# Reading a nanobody interface on a RecO domain protein

The binder covers a mostly helical surface where hydrophobic side chains lie among charged ones, together with the end of the target chain. The target is a DNA replication/recombination mediator RecO N-terminal domain-containing protein from the Parcubacteria group, and the binder is a 122-residue nanobody. All structures, and every verdict on whether binding strengthens, weakens or holds, are computed rather than measured.

Target sequence: MYQKYHTEALVLGNREMSEADRVIVLFTRDFGLVRARASSIRKEHSKMRYSVQDYSRANVSLVKGKRGWRLAGAAALKSASGDRKCIGVFARIAELTVRLVHGEEKNDYLFAVLAEAHDALMREHVEASATIEIVCVARVLYALGYISTEALETALFTHTAYEREHVLEAETMRDKLLSSINKAIAETHL

Starting binder: QVQLQESGGGLVQPGGSLRLSCAASGFDFSFYAMYWVRQAPGEGREWVSVISWLLGTTHYADSVKGRFTIARDNVKNTLYLLMDSLKSDDTAVYYCAASEKNSYDDEEYQHWGQGTQVTVSS

This is the structural model for those sequences.
Amino acid sequence: MYQKYHTEALVLGNREMSEADRVIVLFTRDFGLVRARASSIRKEHSKMRYSVQDYSRANVSLVKGKRGWRLAGAAALKSASGDRKCIGVFARIAELTVRLVHGEEKNDYLFAVLAEAHDALMREHVEASATIEIVCVARVLYALGYISTEALETALFTHTAYEREHVLEAETMRDKLLSSINKAIAETHL
Amino acid sequence: QVQLQESGGGLVQPGGSLRLSCAASGFDFSFYAMYWVRQAPGEGREWVSVISWLLGTTHYADSVKGRFTIARDNVKNTLYLLMDSLKSDDTAVYYCAASEKNSYDDEEYQHWGQGTQVTVSS
């Protein structure tokens, strides 16, 4: 008897396994990073196919069986819309997350970092996208233990917001953030 | 099928400039670190430069720092090397390469171009 689980998730990628089947990479609110099979998703003219497109935000239903996670249902909350540059920024953040997260552990801070970055980037304003990328990359690395905040003297890591005042603060410390990121990249071999 | 195709090489006088391009297809260019590696006649391969997929971070061999600039265009799937203040020691075949993980070890690079000749001569 398979238990069904419901959670909000960000779609970090899709990988085709066959003509009809995919593996959906999901960063879930409740179960961390999950790789779920989606059988027959391309042959169904269902809401589920459109609800788990790359870089969308969705409510998903998951079943954990003997052979791992399977996607049982999905309803889109927000698609990847807006400028291609901003979608590209989120795509790189998603790839970073997929490379660095190795478990299915719940991480409320990291989920909020990614979800609020998604909200900020999928608006139609592009001018702050480079700074949002830097802040989000720094926050992901901090959440995973690769960045220490002791020398940064900022509250940027105590919250997950990307409002104008937070972007402006990040601009004043751009070089410090980049230095911390570059050190962490060297340690992770990204 | 994966392809990396270099272009822009040629003959140039010392102190001159060249711009190399590398057109990529058949893989997710945006998620790869991209490299320039050169090989002079009768010598081993020499790592020249890397540009990361994450934030576009760049690194250069000491022999080219301040003279060469690596860049990438993820919309056009193209890697560039702008070479200024060229010296005779820069004469080599220049290869572009790609790898998912950053590495200074060219044996770990997953995709290679065929190379383009750069000759710096009076």

Numbering is sequential along each chain, not an antibody scheme. Changes are always in the binder, and each candidate is built on and compared with the running best, initially the starting binder.

## 1. Leu54Pro

Leu54, in the binder's CDR2 loop, rests on target Leu96, Val137 and Ile185. Is Leu54Pro something I'd regret ordering?

Result: Probably; predicted binding gets worse. Proline only grazes the target, and binder Trp53 loses its packing against target Arg92. The small, rigid ring likely fits this hydrophobic patch poorly.

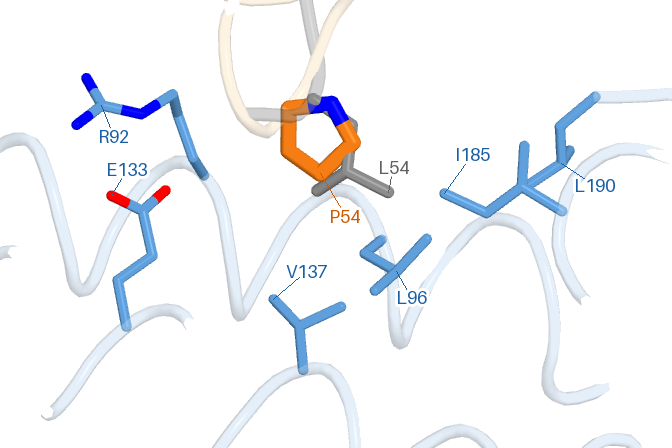
Leu54Pro, with the old side chain gray, the new one orange, and target residues including Leu96, Val137 and Ile185 blue. These views use one predicted model apiece and draw its polar contacts as dashes; some don't hold up in repeat predictions, and the text doesn't count them.

## 2. Trp53Gln

Trp53 in CDR2 lies against target Arg92, Glu95, Leu96 and Arg99. What happens to affinity when Trp53Gln is introduced?

Result: Predicted affinity falls sharply. No reliable pose emerges, but glutamine presumably cannot replace a broad ring that covers both leucine and the carbon stems of charged side chains.

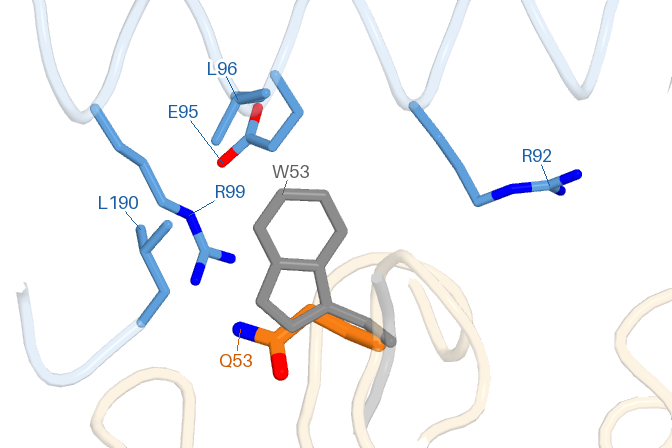
Trp53Gln laid onto the earlier design's pose, beside target Arg92, Glu95, Leu96 and Arg99.

## 3. Phe31Ile, Leu55His and Asn102Glu

Phe31 in CDR1 contacts target Ala91, Arg92 and Glu95, with a backbone hydrogen bond to Arg99. Binder Leu55 meets target Glu133, Ile134, Val137 and Ile181, while Asn102 in CDR3 touches target Leu190 and hydrogen-bonds to its backbone. Is this triple variant worth synthesizing for tighter binding?

Result: No, it is predicted to bind worse. Its placement is uncertain. Lost hydrophobic packing may contribute, but no single change can be blamed.

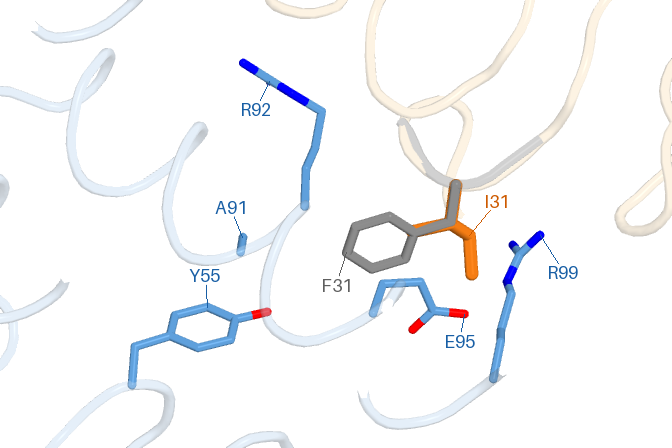
Phe31Ile laid onto the earlier design's pose, near target Ala91, Arg92 and Glu95.

## 4. Leu55Tyr

Binder Leu55 sits among target Glu133, Ile134, Val137 and Ile181. Would I regret ordering Leu55Tyr?

Result: Probably; modelled binding gets much worse. The binder cannot be placed with confidence. Tyrosine may be too bulky or too polar for this largely hydrophobic site.

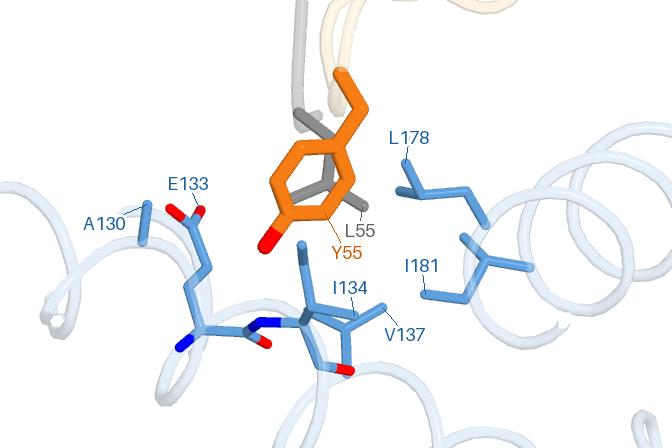
Leu55Tyr with target Glu133, Ile134, Val137 and Ile181.

## 5. Ala33Asn

Ala33 in CDR1 makes no consistent contact with the target. What does Ala33Asn do to affinity?

Result: Computed affinity rises greatly, and this candidate becomes the running best. Asn33 only brushes target Leu190, but binder Trp53 now packs against that residue. Asparagine may help position the tryptophan, though the contacts hardly explain so large a gain.

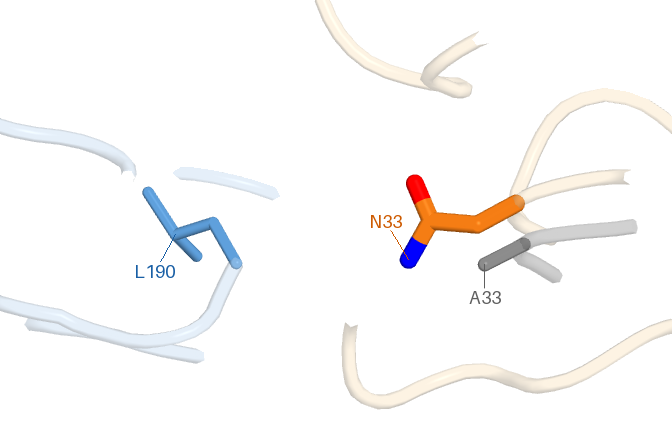
Ala33Asn beside target Leu190.

## 6. Thr57Ile

Thr57 in CDR2 just reaches target Asn182. Is Thr57Ile worth making if my goal is tighter binding?

Result: Yes, predicted binding improves, and Ile57 joins Asn33 in the running best. Isoleucine settles against target Asn182, its extra bulk probably closing a gap that threonine leaves open.

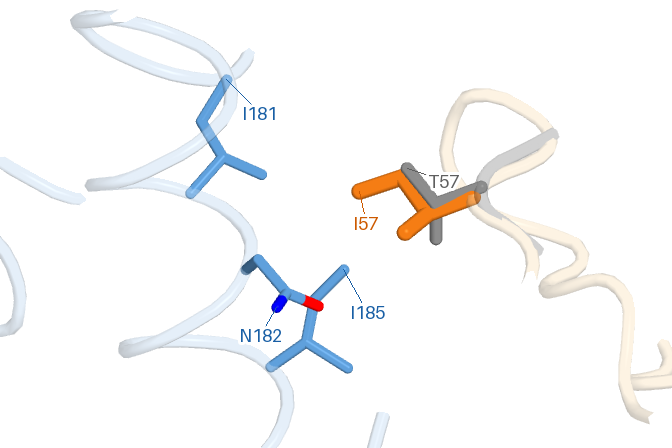
Thr57Ile with target Ile181, Asn182 and Ile185.

## 7. Leu54Thr

Binder Leu54 covers target Leu96, Val137 and Ile185. Is Leu54Thr an order I'd regret?

Result: Probably; binding is expected to be far weaker. Threonine keeps Val137 and Ile185 but loses Leu96, and binder Trp53 comes off target Leu190. The likely cost is placing a polar hydroxyl against a hydrophobic patch.

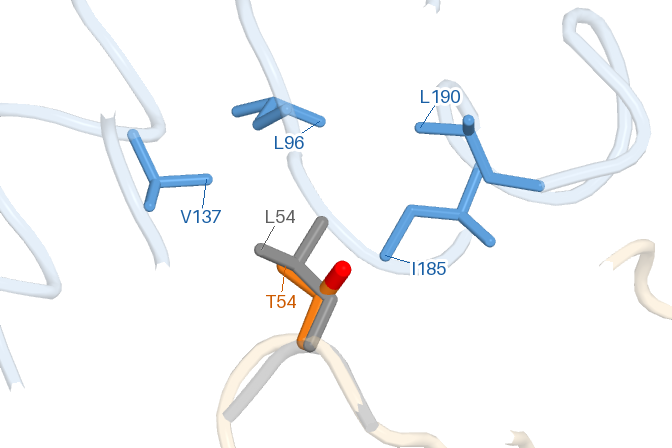
Leu54Thr with target Leu96, Val137, Ile185 and Leu190.

## 8. Leu55Ile, Ile57Leu and Glu100Arg

Binder Leu55 contacts target Glu133, Ile134, Val137 and Ile181, and binder Ile57 contacts Asn182. Glu100 in CDR3 has a backbone hydrogen bond to target Arg99. How does affinity respond to these changes together?

Result: Predicted affinity rises, and all three enter the running best. Ile55 gives up target Ile134, while Leu57 adds target Leu178. Arg100 keeps the backbone bond and forms a salt bridge with target Glu95, although it lies near the similarly charged Arg99. Both the charge pairing and the new packing may help, but their shares cannot be separated.

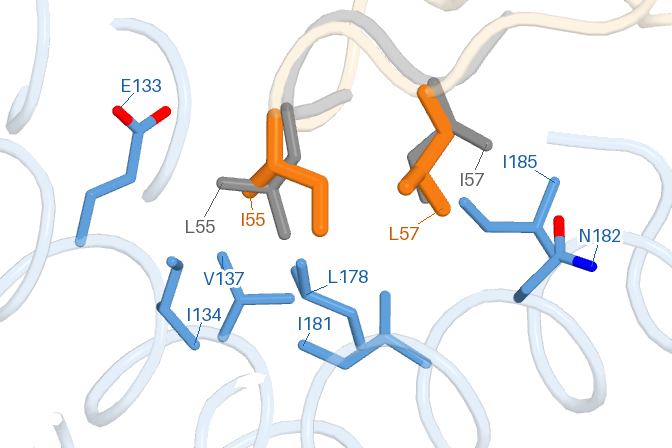
Leu55Ile and Ile57Leu with target Glu133, Val137, Leu178, Ile181 and Asn182.

## 9. Phe31Leu, Ile55Leu and Leu57Ile

Binder Phe31 lies on target Ala91, Arg92 and Glu95. Binder Ile55 meets target Glu133, Val137 and Ile181, and binder Leu57 meets Leu178 and Asn182. Is this combination worth synthesizing for a tighter binder?

Result: No, it is predicted to bind far worse. Leu55 regains target Ile134, but Leu31 loses Ala91, Ile57 loses Leu178, and binder His59 loses a hydrogen bond to target Asn182. Removing the aromatic ring, reverting positions 55 and 57, or both could be responsible.

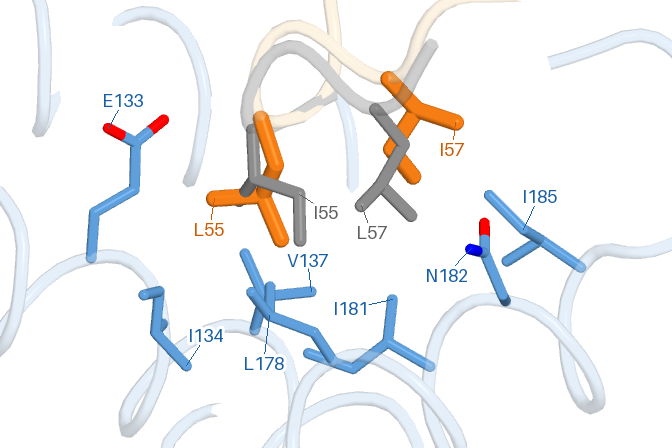
Ile55Leu and Leu57Ile with target Ile134, Val137, Leu178 and Asn182.

## 10. Phe31Arg, Ile55Met and Asn102Gln

Binder Phe31 rests on the target helix around Arg92, and Ile55 on the patch around Val137. In the running best, binder Asn102 shares a backbone-to-backbone hydrogen bond with target His189. Would I regret ordering these changes?

Result: Probably; computed binding drops steeply. Arg31 forms a salt bridge with target Glu95 and a hydrogen bond to target Tyr55, Met55 adds target Ile134, and Gln102 adds a backbone bond to target Leu190. However, position 31 leaves target Ala91 and Arg92, and binder Leu54 and Leu57 lose target Leu96 and Leu178, respectively. The new polar bonds apparently do not repay the lost packing.

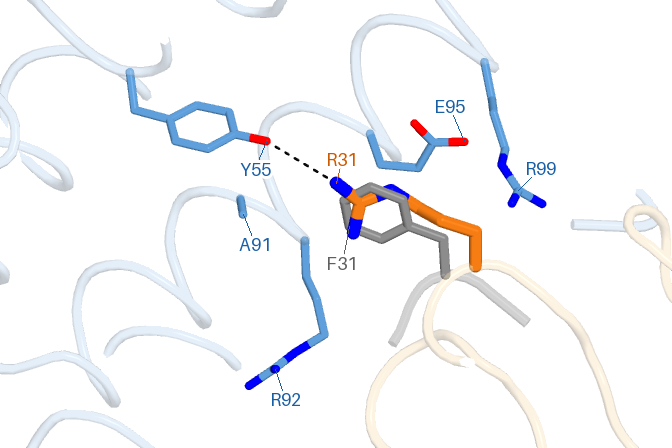
Phe31Arg with target Tyr55, Ala91, Arg92, Glu95 and Arg99.

## 11. Asn102Pro

Binder Asn102 bonds through its backbone to target His189. What happens to affinity with Asn102Pro?

Result: Modelled affinity falls. Proline lies against target His189 and Leu190, but the backbone bond disappears. Binder Leu57 also loses target Leu178, and binder His59 its bond to Asn182. Proline lacks an amide hydrogen and restricts the backbone, which may shift how the binder sits.

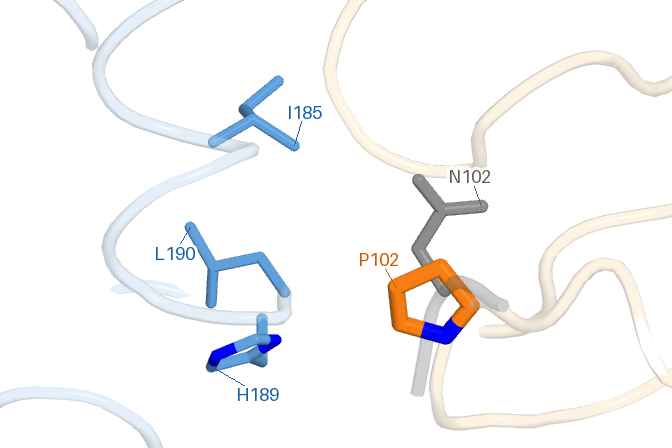
Asn102Pro with target Ile185, His189 and Leu190.

## 12. Phe31Arg, Ile55Gln and Asn102Leu

Binder Phe31, Ile55 and Asn102 engage the target around Arg92, Val137 and His189, respectively. Is this variant worth making for tighter binding?

Result: No, predicted binding is much weaker, and the binder adopts a different pose. Arg31 has no stable contact. Gln55 lies on target Val98 and Arg99, with backbone bonds to Arg15 and Glu95, while Leu102 moves to target Ala91, Arg92 and Glu95. Making two hydrophobic anchors polar plausibly undermines the original arrangement.

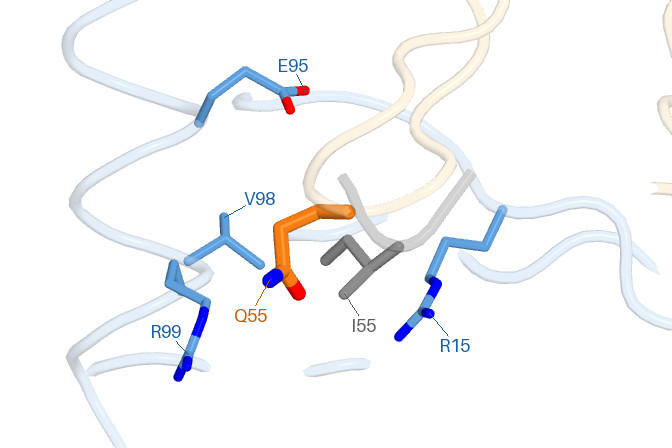
Ile55Gln, with the old binder laid onto the new pose, near target Arg15, Glu95, Val98 and Arg99.

## 13. Phe31Arg, Ser52Ile and Asn102Asp

Ser52 in CDR2 lightly touches target Ile185. Binder Phe31 covers target Ala91, Arg92 and Glu95, and binder Asn102 bonds to His189. Is this set something I'd regret ordering?

Result: Probably; expected binding is far worse, with no dependable pose to explain why. Every candidate carrying Phe31Arg fares badly, which casts suspicion on that change, although none isolates it.

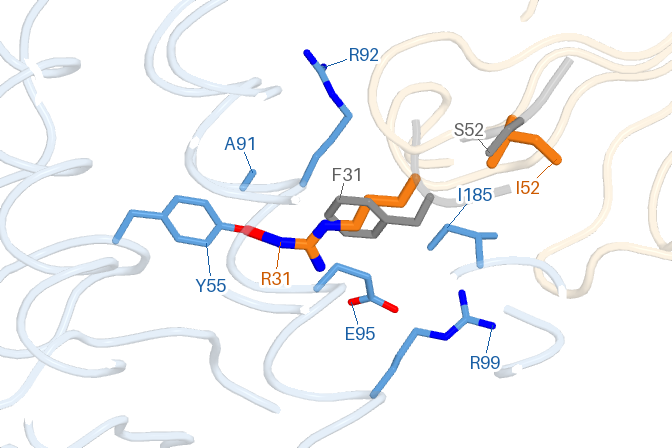
Phe31Arg and Ser52Ile with target Ala91, Arg92, Glu95 and Ile185.

## 14. Asn102Met

Binder Asn102 pairs with the backbone of target His189. What becomes of affinity when Asn102Met is introduced?

Result: Predicted affinity holds about steady, so the running best keeps Asn102. Methionine preserves the bond, adds another to the backbone of target Leu190 and touches Ile185. This suggests that backbone shape matters more here than extra side-chain contact.

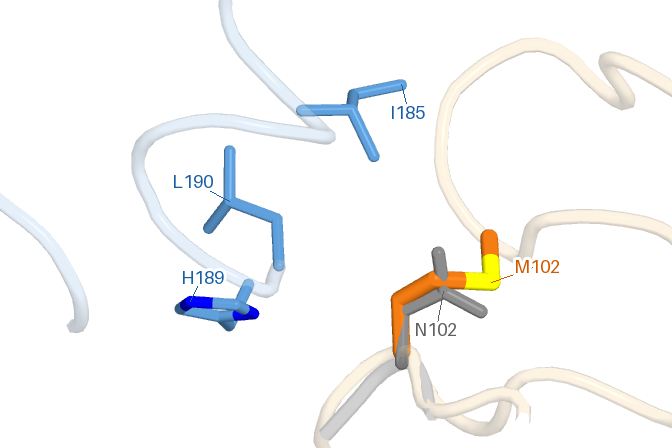
Asn102Met with target Ile185, His189 and Leu190.

## 15. Ser30Gly

Ser30 in CDR1 skims target Arg92. Does Ser30Gly merit synthesis if I want tighter binding?

Result: Probably not; computed binding looks about the same, and Ser30 stays. Glycine makes the same marginal contact, so the serine side chain likely contributes little.

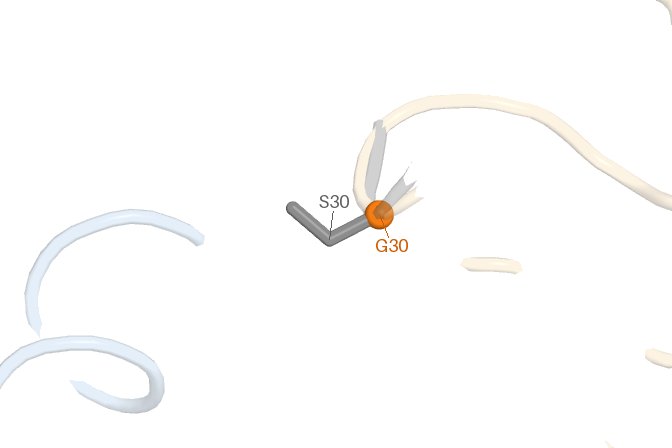
Ser30Gly, with no target residue close enough to be drawn.

## 16. Ile55Tyr

Binder Ile55 nestles against target Glu133, Val137 and Ile181. Would I be sorry to have ordered Ile55Tyr?

Result: Probably; predicted binding gets much worse. As with Leu55Tyr, no trustworthy pose emerges, supporting the inference that this site does not accommodate a large ring with a polar tip.

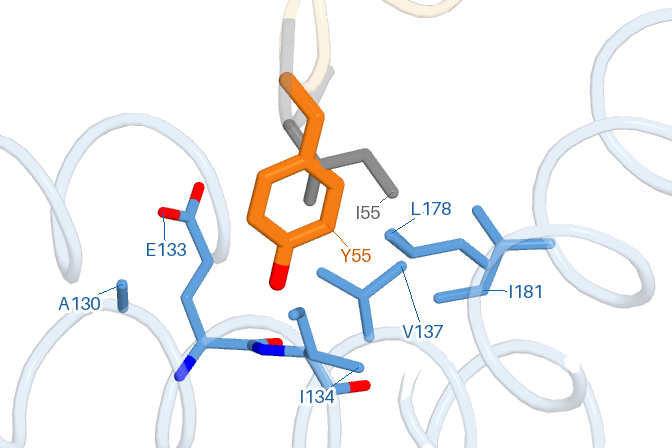
Ile55Tyr with target Glu133, Ile134, Val137 and Ile181.

## 17. Leu54Val

Binder Leu54 presses on target Leu96, Val137 and Ile185. What does Leu54Val do to affinity?

Result: Modelled affinity is roughly unchanged, and Leu54 stays. Valine contacts target Ile185 and Leu190. Binder Trp53, Leu57 and Asn102 lose their respective contacts with target Leu190, Leu178 and His189, so none of these seems indispensable. Valine resembles threonine in shape, suggesting that polarity is what hurts Leu54Thr.

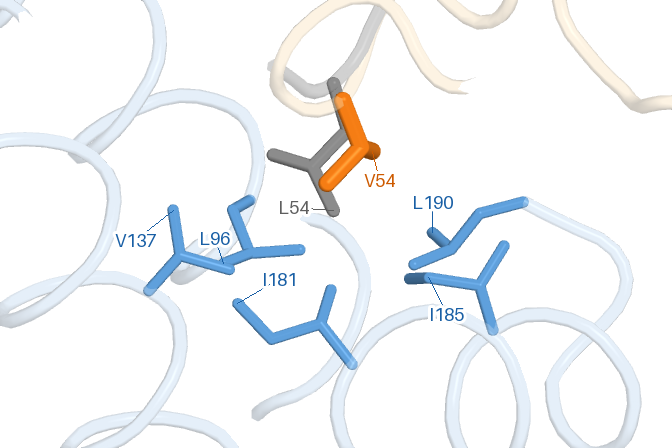
Leu54Val with target Leu96, Val137, Ile185 and Leu190.

## The overall best

Candidate 8 is the best design, carrying Ala33Asn, Leu55Ile, Thr57Leu and Glu100Arg relative to the start. It is predicted to bind far better than the starting binder, with a confidently modelled interface.

Final binder: QVQLQESGGGLVQPGGSLRLSCAASGFDFSFYNMYWVRQAPGEGREWVSVISWLIGLTHYADSVKGRFTIARDNVKNTLYLLMDSLKSDDTAVYYCAASRKNSYDDEEYQHWGQGTQVTVSS

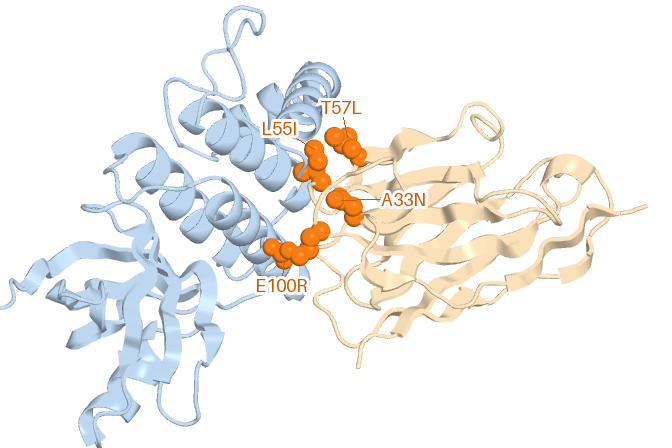
The whole final complex, with the target pale blue, the binder pale orange and the side chains that differ from the start as orange spheres.

## What does this target want from a binder?

The predictions favor aromatic rings at binder positions 31 and 53, against the target helix running through Arg92, Glu95 and Arg99. The evidence is direct for Trp53, whereas Phe31 is only changed alongside other residues.

Beside them, the predictions favor aliphatic side chains: leucine or valine at 54 near target Ile185, isoleucine at 55 against Val137 and Ile181, and leucine at 57 against Leu178 and Asn182. The last two are favored as a set with binder Arg100, which pairs with target Glu95. Asparagine at 33 is strongly favored despite little direct contact. Binder His59 and the backbone at 102 supply hydrogen bonds, and position 102 accepts asparagine or methionine.

The predictions argue against proline at 54 or 102, threonine at 54, tyrosine at 55, glutamine at 53, and combinations that trade hydrophobic packing for extra polar bonds.